User: The target is EspC, an excreted virulence factor of the type VII (ESX) system, from Haloactinopolyspora. The site spans neighbouring helices and a short loop near its N terminus.

Target sequence: MTTEETGEPTAQELRDRASRLRDCATRAEKLVEPLGTHVDAEVKTATTPGVWTGTYAGQSTGRLRQYQQDLRGLARDLEESLQQWRNEAERLDDRADEKE

Starting nanobody: QVQLQESGGGLVQAGGSLRLSCAASGRALGLLSMGWFRKAPGKEREFVAAIDWILDRIYYADSVKGRFAFSRDNAKNTVYLQMNSLKPEDTAVYYCVAAVTLDGPISAPSSYAYWGQGTQVTVSS

The two are predicted to dock like this:
Amino acid sequence: MTTEETGEPTAQELRDRASRLRDCATRAEKLVEPLGTHVDAEVKTATTPGVWTGTYAGQSTGRLRQYQQDLRGLARDLEESLQQWRNEAERLDDRADEKE
Amino acid sequence: QVQLQESGGGLVQAGGSLRLSCAASGRALGLLSMGWFRKAPGKEREFVAAIDWILDRIYYADSVKGRFAFSRDNAKNTVYLQMNSLKPEDTAVYYCVAAVTLDGPISAPSSYAYWGQGTQVTVSS
């Protein structure tokens, strides 16, 4: 068991990993859009002309815009990762086929 | 693209405990495994422990089973190594490692694309 636990993965282990990666990618795909747009309404409200003015309002709006950019960046990273997970799942199945 | 930062090393008496931490930053969403290796002077890098995040399975080297416990904080992209009942033989630089593939042996250094700078653990008699 120790050798099997840390050594070369079995065909079944490879297929199990591939299956779970595809499940993760499917769930992540549904989250990309909500993640990237999470604070868009709040930014729109805060940047509406005449809503607020002054130094505190400007600093708060700047911070909110930064959060929006960060969330959009995370959404792009998630989209890239789910594609990488799908590619790895295919590769893992190919490796499992080679062992059989 | 991924940076690994270890912390928690130090000097401890035999029989004592230490807890190592490793935080992943950058494009960490693509990581499929994280773990620990160690290197003592004059020896090759030795597998210590790792997790396959997809199967949620933790692996240990025989030399540390029962004494070391691997854990993770899902919210922080951080893994921990709790080291108990430390022996002078555990003295080494401990490296955090990470992989973006899962088709190789969990115990082989070549399975891991990302390596931290290492943290020294010294266990005195």

How do they meet?

Model: The binder's three CDR loops and some framework residues cover a surface rich in arginine, glutamate and leucine. All structures and binding changes here are computed predictions, not laboratory measurements. Numbering is sequential along each chain, with no antibody scheme, and each design is compared with the best so far, called the reference.

User: What does L29I+D52S+I54T+R57Y do?

Model: This design is expected to be a much weaker binder. In the reference, binder Asp52 and Arg57 form salt bridges with target Arg17 and Glu13, while binder Leu29 and Ile54 rest against the helices. The replacements remove both charges, a plausible cost, but the design cannot be placed reliably and no single cause is isolated.

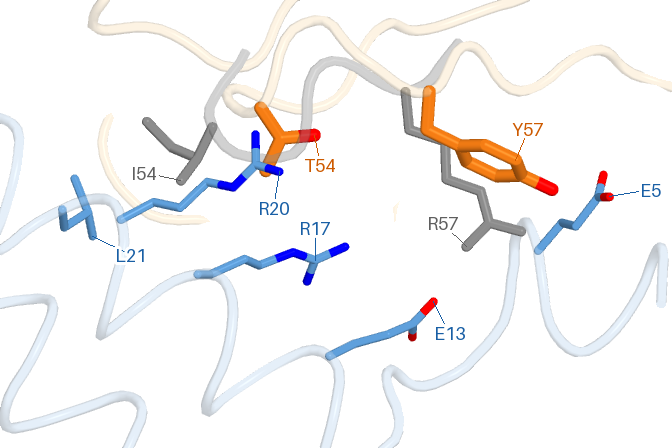
I54T and R57Y overlaid on the reference pose, with old side chains gray, new ones orange, and target residues, including Glu13, Arg17 and Leu21, blue. Only one of the repeated predictions is pictured each time, with dashes for its possible hydrogen bonds; the description keeps to bonds found in a majority of the models.

User: And L32V+L102N+G104F+I106R?

Model: A weaker binder is expected. Binder Leu32, Leu102 and Ile106 originally lie against target Leu21, Arg17 and Thr6, respectively, and binder Gly104 grazes target Pro9. Changing their size or polarity may spoil that fit, though the new arrangement is uncertain.

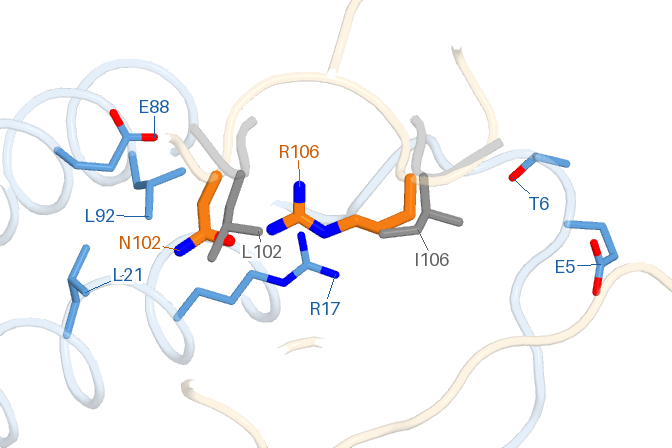
L102N and I106R with target Thr6, Arg17 and Glu88.

User: What about I54R alone?

Model: It is expected to be a much weaker binder. Ile54, in CDR2, nestles against target Arg17, Arg20 and Leu21. No dependable pose emerges, but arginine would bring positive charge beside two target arginines, whose hydrocarbon stems probably suit isoleucine better.

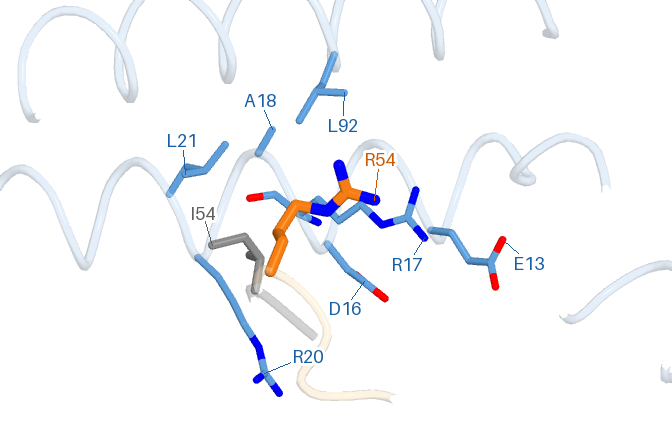
I54R overlaid on the reference pose, with target Arg17, Arg20 and Leu21.

User: How does L32Q+D52Y+L55F+T101I fare?

Model: The expectation is a much weaker binder. Binder position 52 loses the charge that pairs with target Arg17, and binder position 32 turns polar beside target Leu21. The side chains touching target Asp16 and Glu88 also grow. Any of these could matter, as the pose is unresolved.

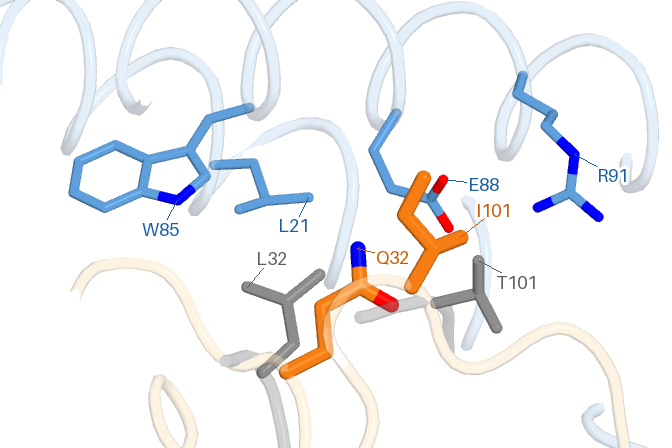
T101I and L32Q overlaid on the reference pose, with target Leu21, Trp85 and Glu88.

User: What happens with W53L?

Model: This design is expected to be a stronger binder and becomes the reference. Neither tryptophan nor leucine at this CDR2 position touches the target consistently, although binder Leu32 gains contact with target Glu88. The effect may be indirect, since the position's own contacts don't explain it.

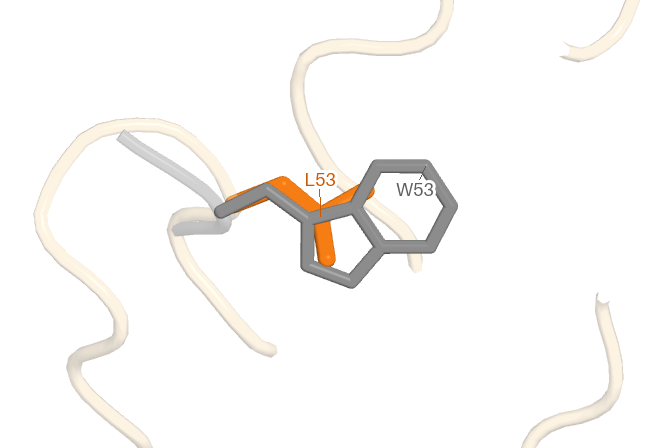
W53L, with no target residue near enough to draw.

User: And L55G?

Model: A much weaker binder is expected. Leu55 in CDR2 leans on target Asp16 and Arg17. Glycine removes that side chain and makes the backbone more flexible, either of which might explain why no reliable pose appears.

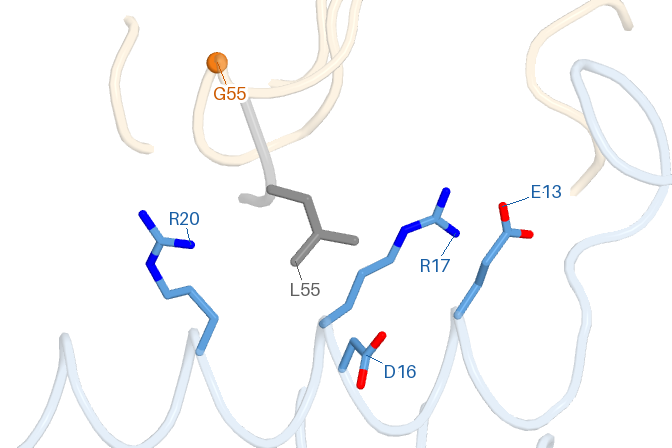
L55G overlaid on the reference pose, with target Asp16 and Arg17.

User: What does L102T do?

Model: It is expected to give a weaker binder. This CDR3 position keeps its backbone hydrogen bonds to target Arg17 and Glu88, but the shorter threonine stops packing against that arginine in this design. That loss may outweigh a hydrogen bond gained between the backbone of binder Ile54 and target Arg20.

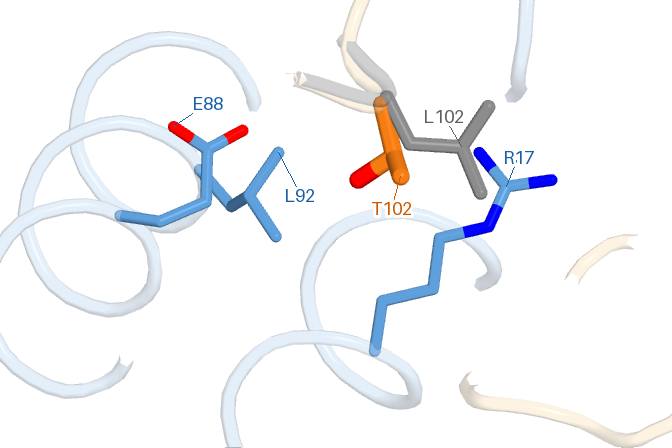
L102T with target Arg17, Glu88 and Leu92.

User: How about L29P+L55R+T101L+L102F?

Model: This one is expected to be a much weaker binder. The original residues touch target Leu78, Ser81, Asp16, Arg17 and Glu88, while the new contacts cannot be assigned with confidence. Binder Arg55 might repel target Arg17, but the four replacements cannot be separated.

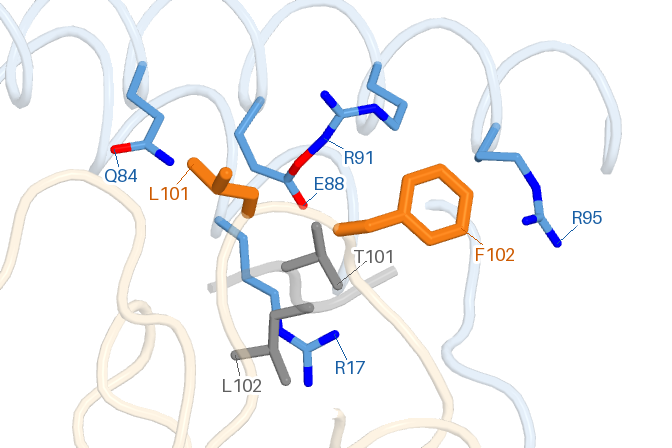
L102F and T101L overlaid on the reference pose, with target Arg17, Glu88 and Arg91.

User: What of L29P+G30N+D52E+G104S?

Model: It is expected to be about as strong a binder, so the reference stays. In CDR1, Pro29 only brushes target Ser81, giving up leucine's packing, while binder Asn30 meets target Gln84. Binder Glu52 preserves the salt bridge to target Arg17, and binder Ser104 remains peripheral. With contacts also shifting around binder Ile54, gains and losses may cancel.

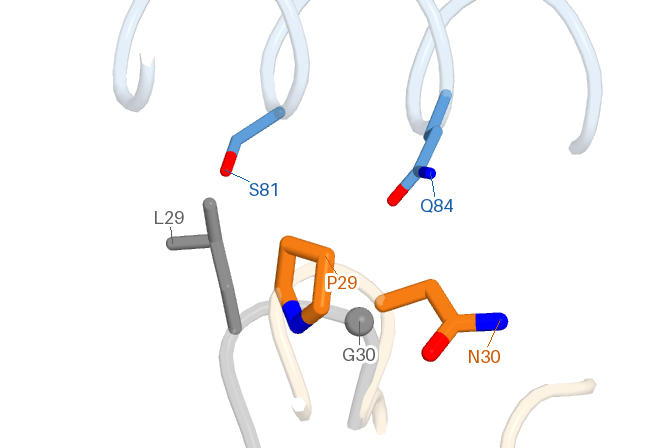
L29P and G30N with target Ser81 and Gln84, the old binder overlaid on the new pose.

User: And L102T+D103L+P105N+S107K?

Model: A stronger binder is expected, and this becomes the reference, with W53L retained. Binder Asp103 pairs with target Arg95 but sits near the like charge of target Glu88. Leucine removes that repulsion and lies along target Arg91, Leu92 and Arg95. Binder Thr102 does pack against target Arg17 here, while binder Asn105 and Lys107 hydrogen-bond to the target backbone at Thr6 and Glu4, respectively. The leucine is a plausible contributor, but no design tests it alone.

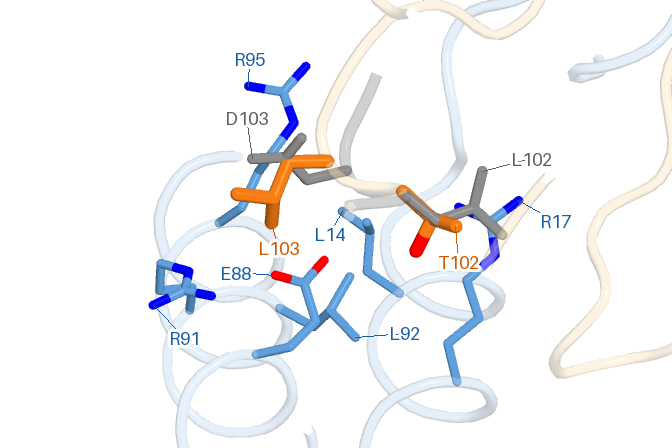
D103L and L102T with target Arg17, Glu88, Arg91, Leu92 and Arg95.

User: What does L29F+L55E+T102Y+L103D do?

Model: It is expected to be a much weaker binder. Binder Asp103 is again near target Glu88, and binder Phe29 moves to target Leu74 and Asp77. Binder Glu55 trades contact with target Asp16 and Arg17 for a salt bridge to Arg20, and the bridge to target Glu13 disappears. Extra packing by binder Tyr102 apparently cannot compensate.

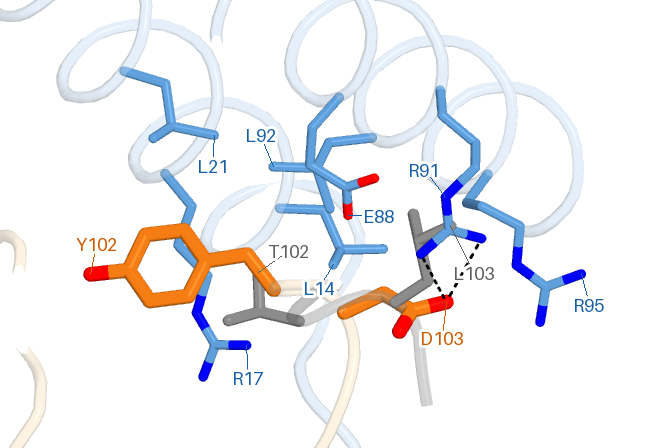
T102Y and L103D with target Arg17, Leu21, Glu88 and Arg95.

User: How does R27K fare?

Model: A binder of similar strength is expected, leaving the reference unchanged. Both arginine and lysine at this CDR1 position form a salt bridge with target Glu80, suggesting that either positive group serves.

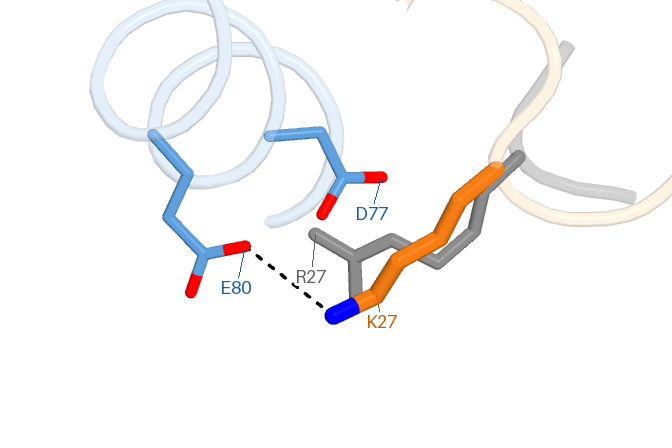
R27K with target Asp77 and Glu80.

User: And L32M+L55N+R57K+N105Q?

Model: This design is expected to be a much weaker binder. The replacements span all three CDRs, at positions touching target Leu21, Arg17, Glu13 and Thr6, among others. Three are fairly conservative, making polar asparagine at binder position 55 a suspect, but there is no trustworthy pose to check this against.

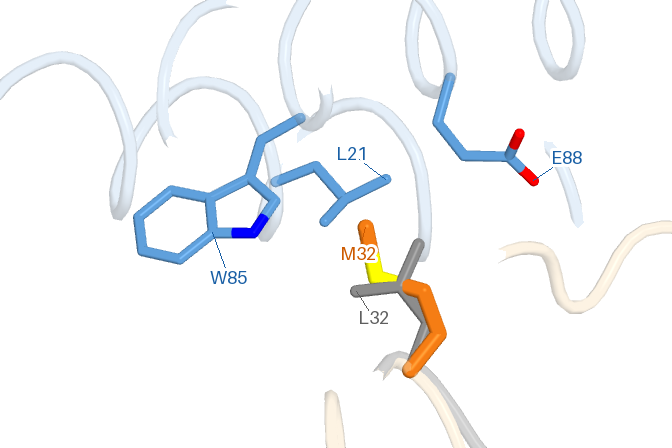
L32M with target Leu21, Trp85 and Glu88.

User: What about L55W?

Model: The expectation is a much weaker binder. Tryptophan keeps leucine's contacts with target Asp16 and Arg17 and adds Arg20, while binder Arg57 gains a salt bridge to target Glu4. These contacts don't explain the result, though the bulky ring may fit less comfortably.

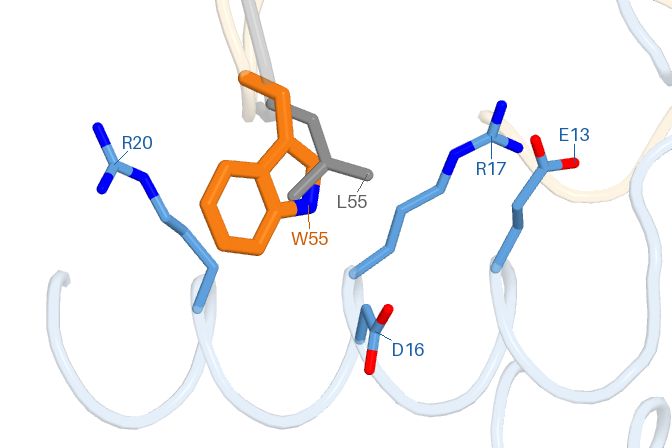
L55W with target Asp16, Arg17 and Arg20.

User: What happens with L55K+T102V+L103I+G104P?

Model: A much weaker binder is expected. Lysine puts positive charge where binder Leu55 meets target Arg17. Proline could distort the CDR3 backbone, whose neighbouring positions hydrogen-bond to target Arg17, Glu88 and Arg95. Both ideas are tentative because the design has no settled placement.

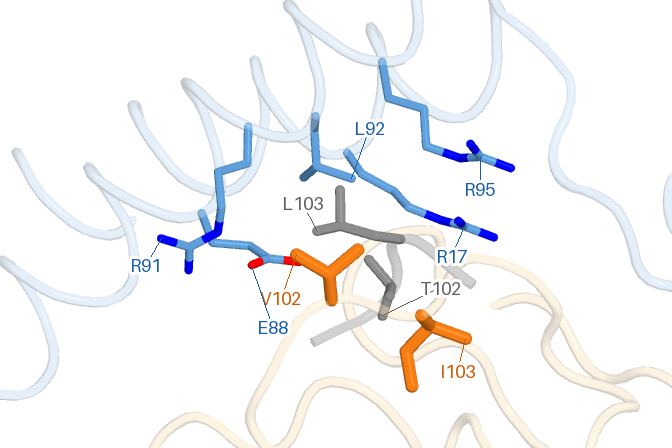
T102V and L103I overlaid on the reference pose, with target Arg17, Glu88 and Arg95.

User: And L32P?

Model: It is expected to be a weaker binder. Leu32 in CDR1 touches target Leu21 and Glu88, whereas proline makes no lasting contact. The salt bridge from binder Arg27 to target Glu80 also goes, suggesting that proline reshapes the loop.

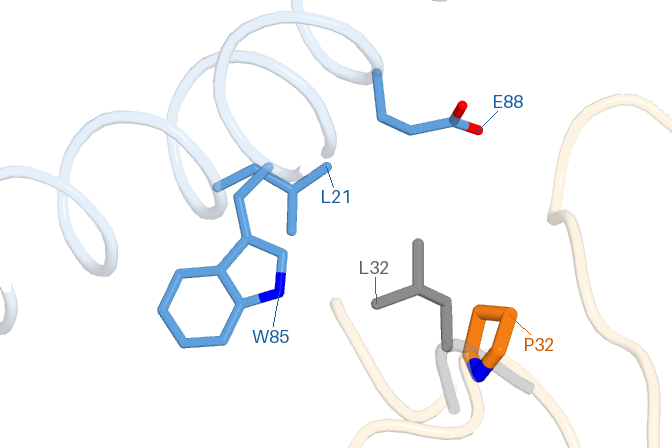
L32P with target Leu21, Trp85 and Glu88.

User: Which design is best overall?

Model: The one carrying W53L+L102T+D103L+P105N+S107K. It is expected to be a much stronger binder than the start, with moderate confidence in its predicted interface.

Final sequence: QVQLQESGGGLVQAGGSLRLSCAASGRALGLLSMGWFRKAPGKEREFVAAIDLILDRIYYADSVKGRFAFSRDNAKNTVYLQMNSLKPEDTAVYYCVAAVTTLGNIKAPSSYAYWGQGTQVTVSS

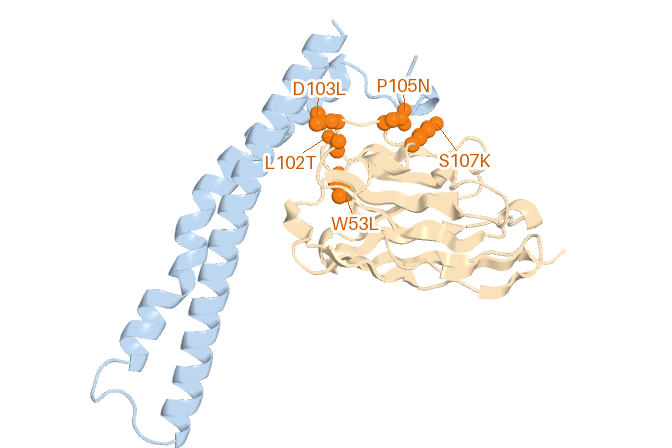
The whole final complex, with the target pale blue, the binder pale orange and side chains that differ from the start as orange spheres.

User: What does this target want from a binder?

Model: The predictions favor medium-sized aliphatic side chains against the helices. Binder Leu32, Ile54 and Leu55 cover the patch around target Arg17 and Leu21, while binder Leu103 lies along target Arg91, Leu92 and Arg95. Leucine is also preferred to tryptophan at binder position 53, despite making no steady contact.

Around that packing, the favored designs keep complementary charges: an acid at binder position 52 for target Arg17, arginine at 57 for target Glu13, and arginine or lysine at 27 for target Glu80. CDR3 adds hydrogen bonds to the target's N-terminal backbone, and its Thr102 is favored only alongside the accompanying replacements.

The predictions argue against arginine at binder position 54, proline at 32, and glycine or tryptophan at 55, where every design lacking leucine fares much worse. More tentatively, they favor keeping acidic side chains away from target Glu88.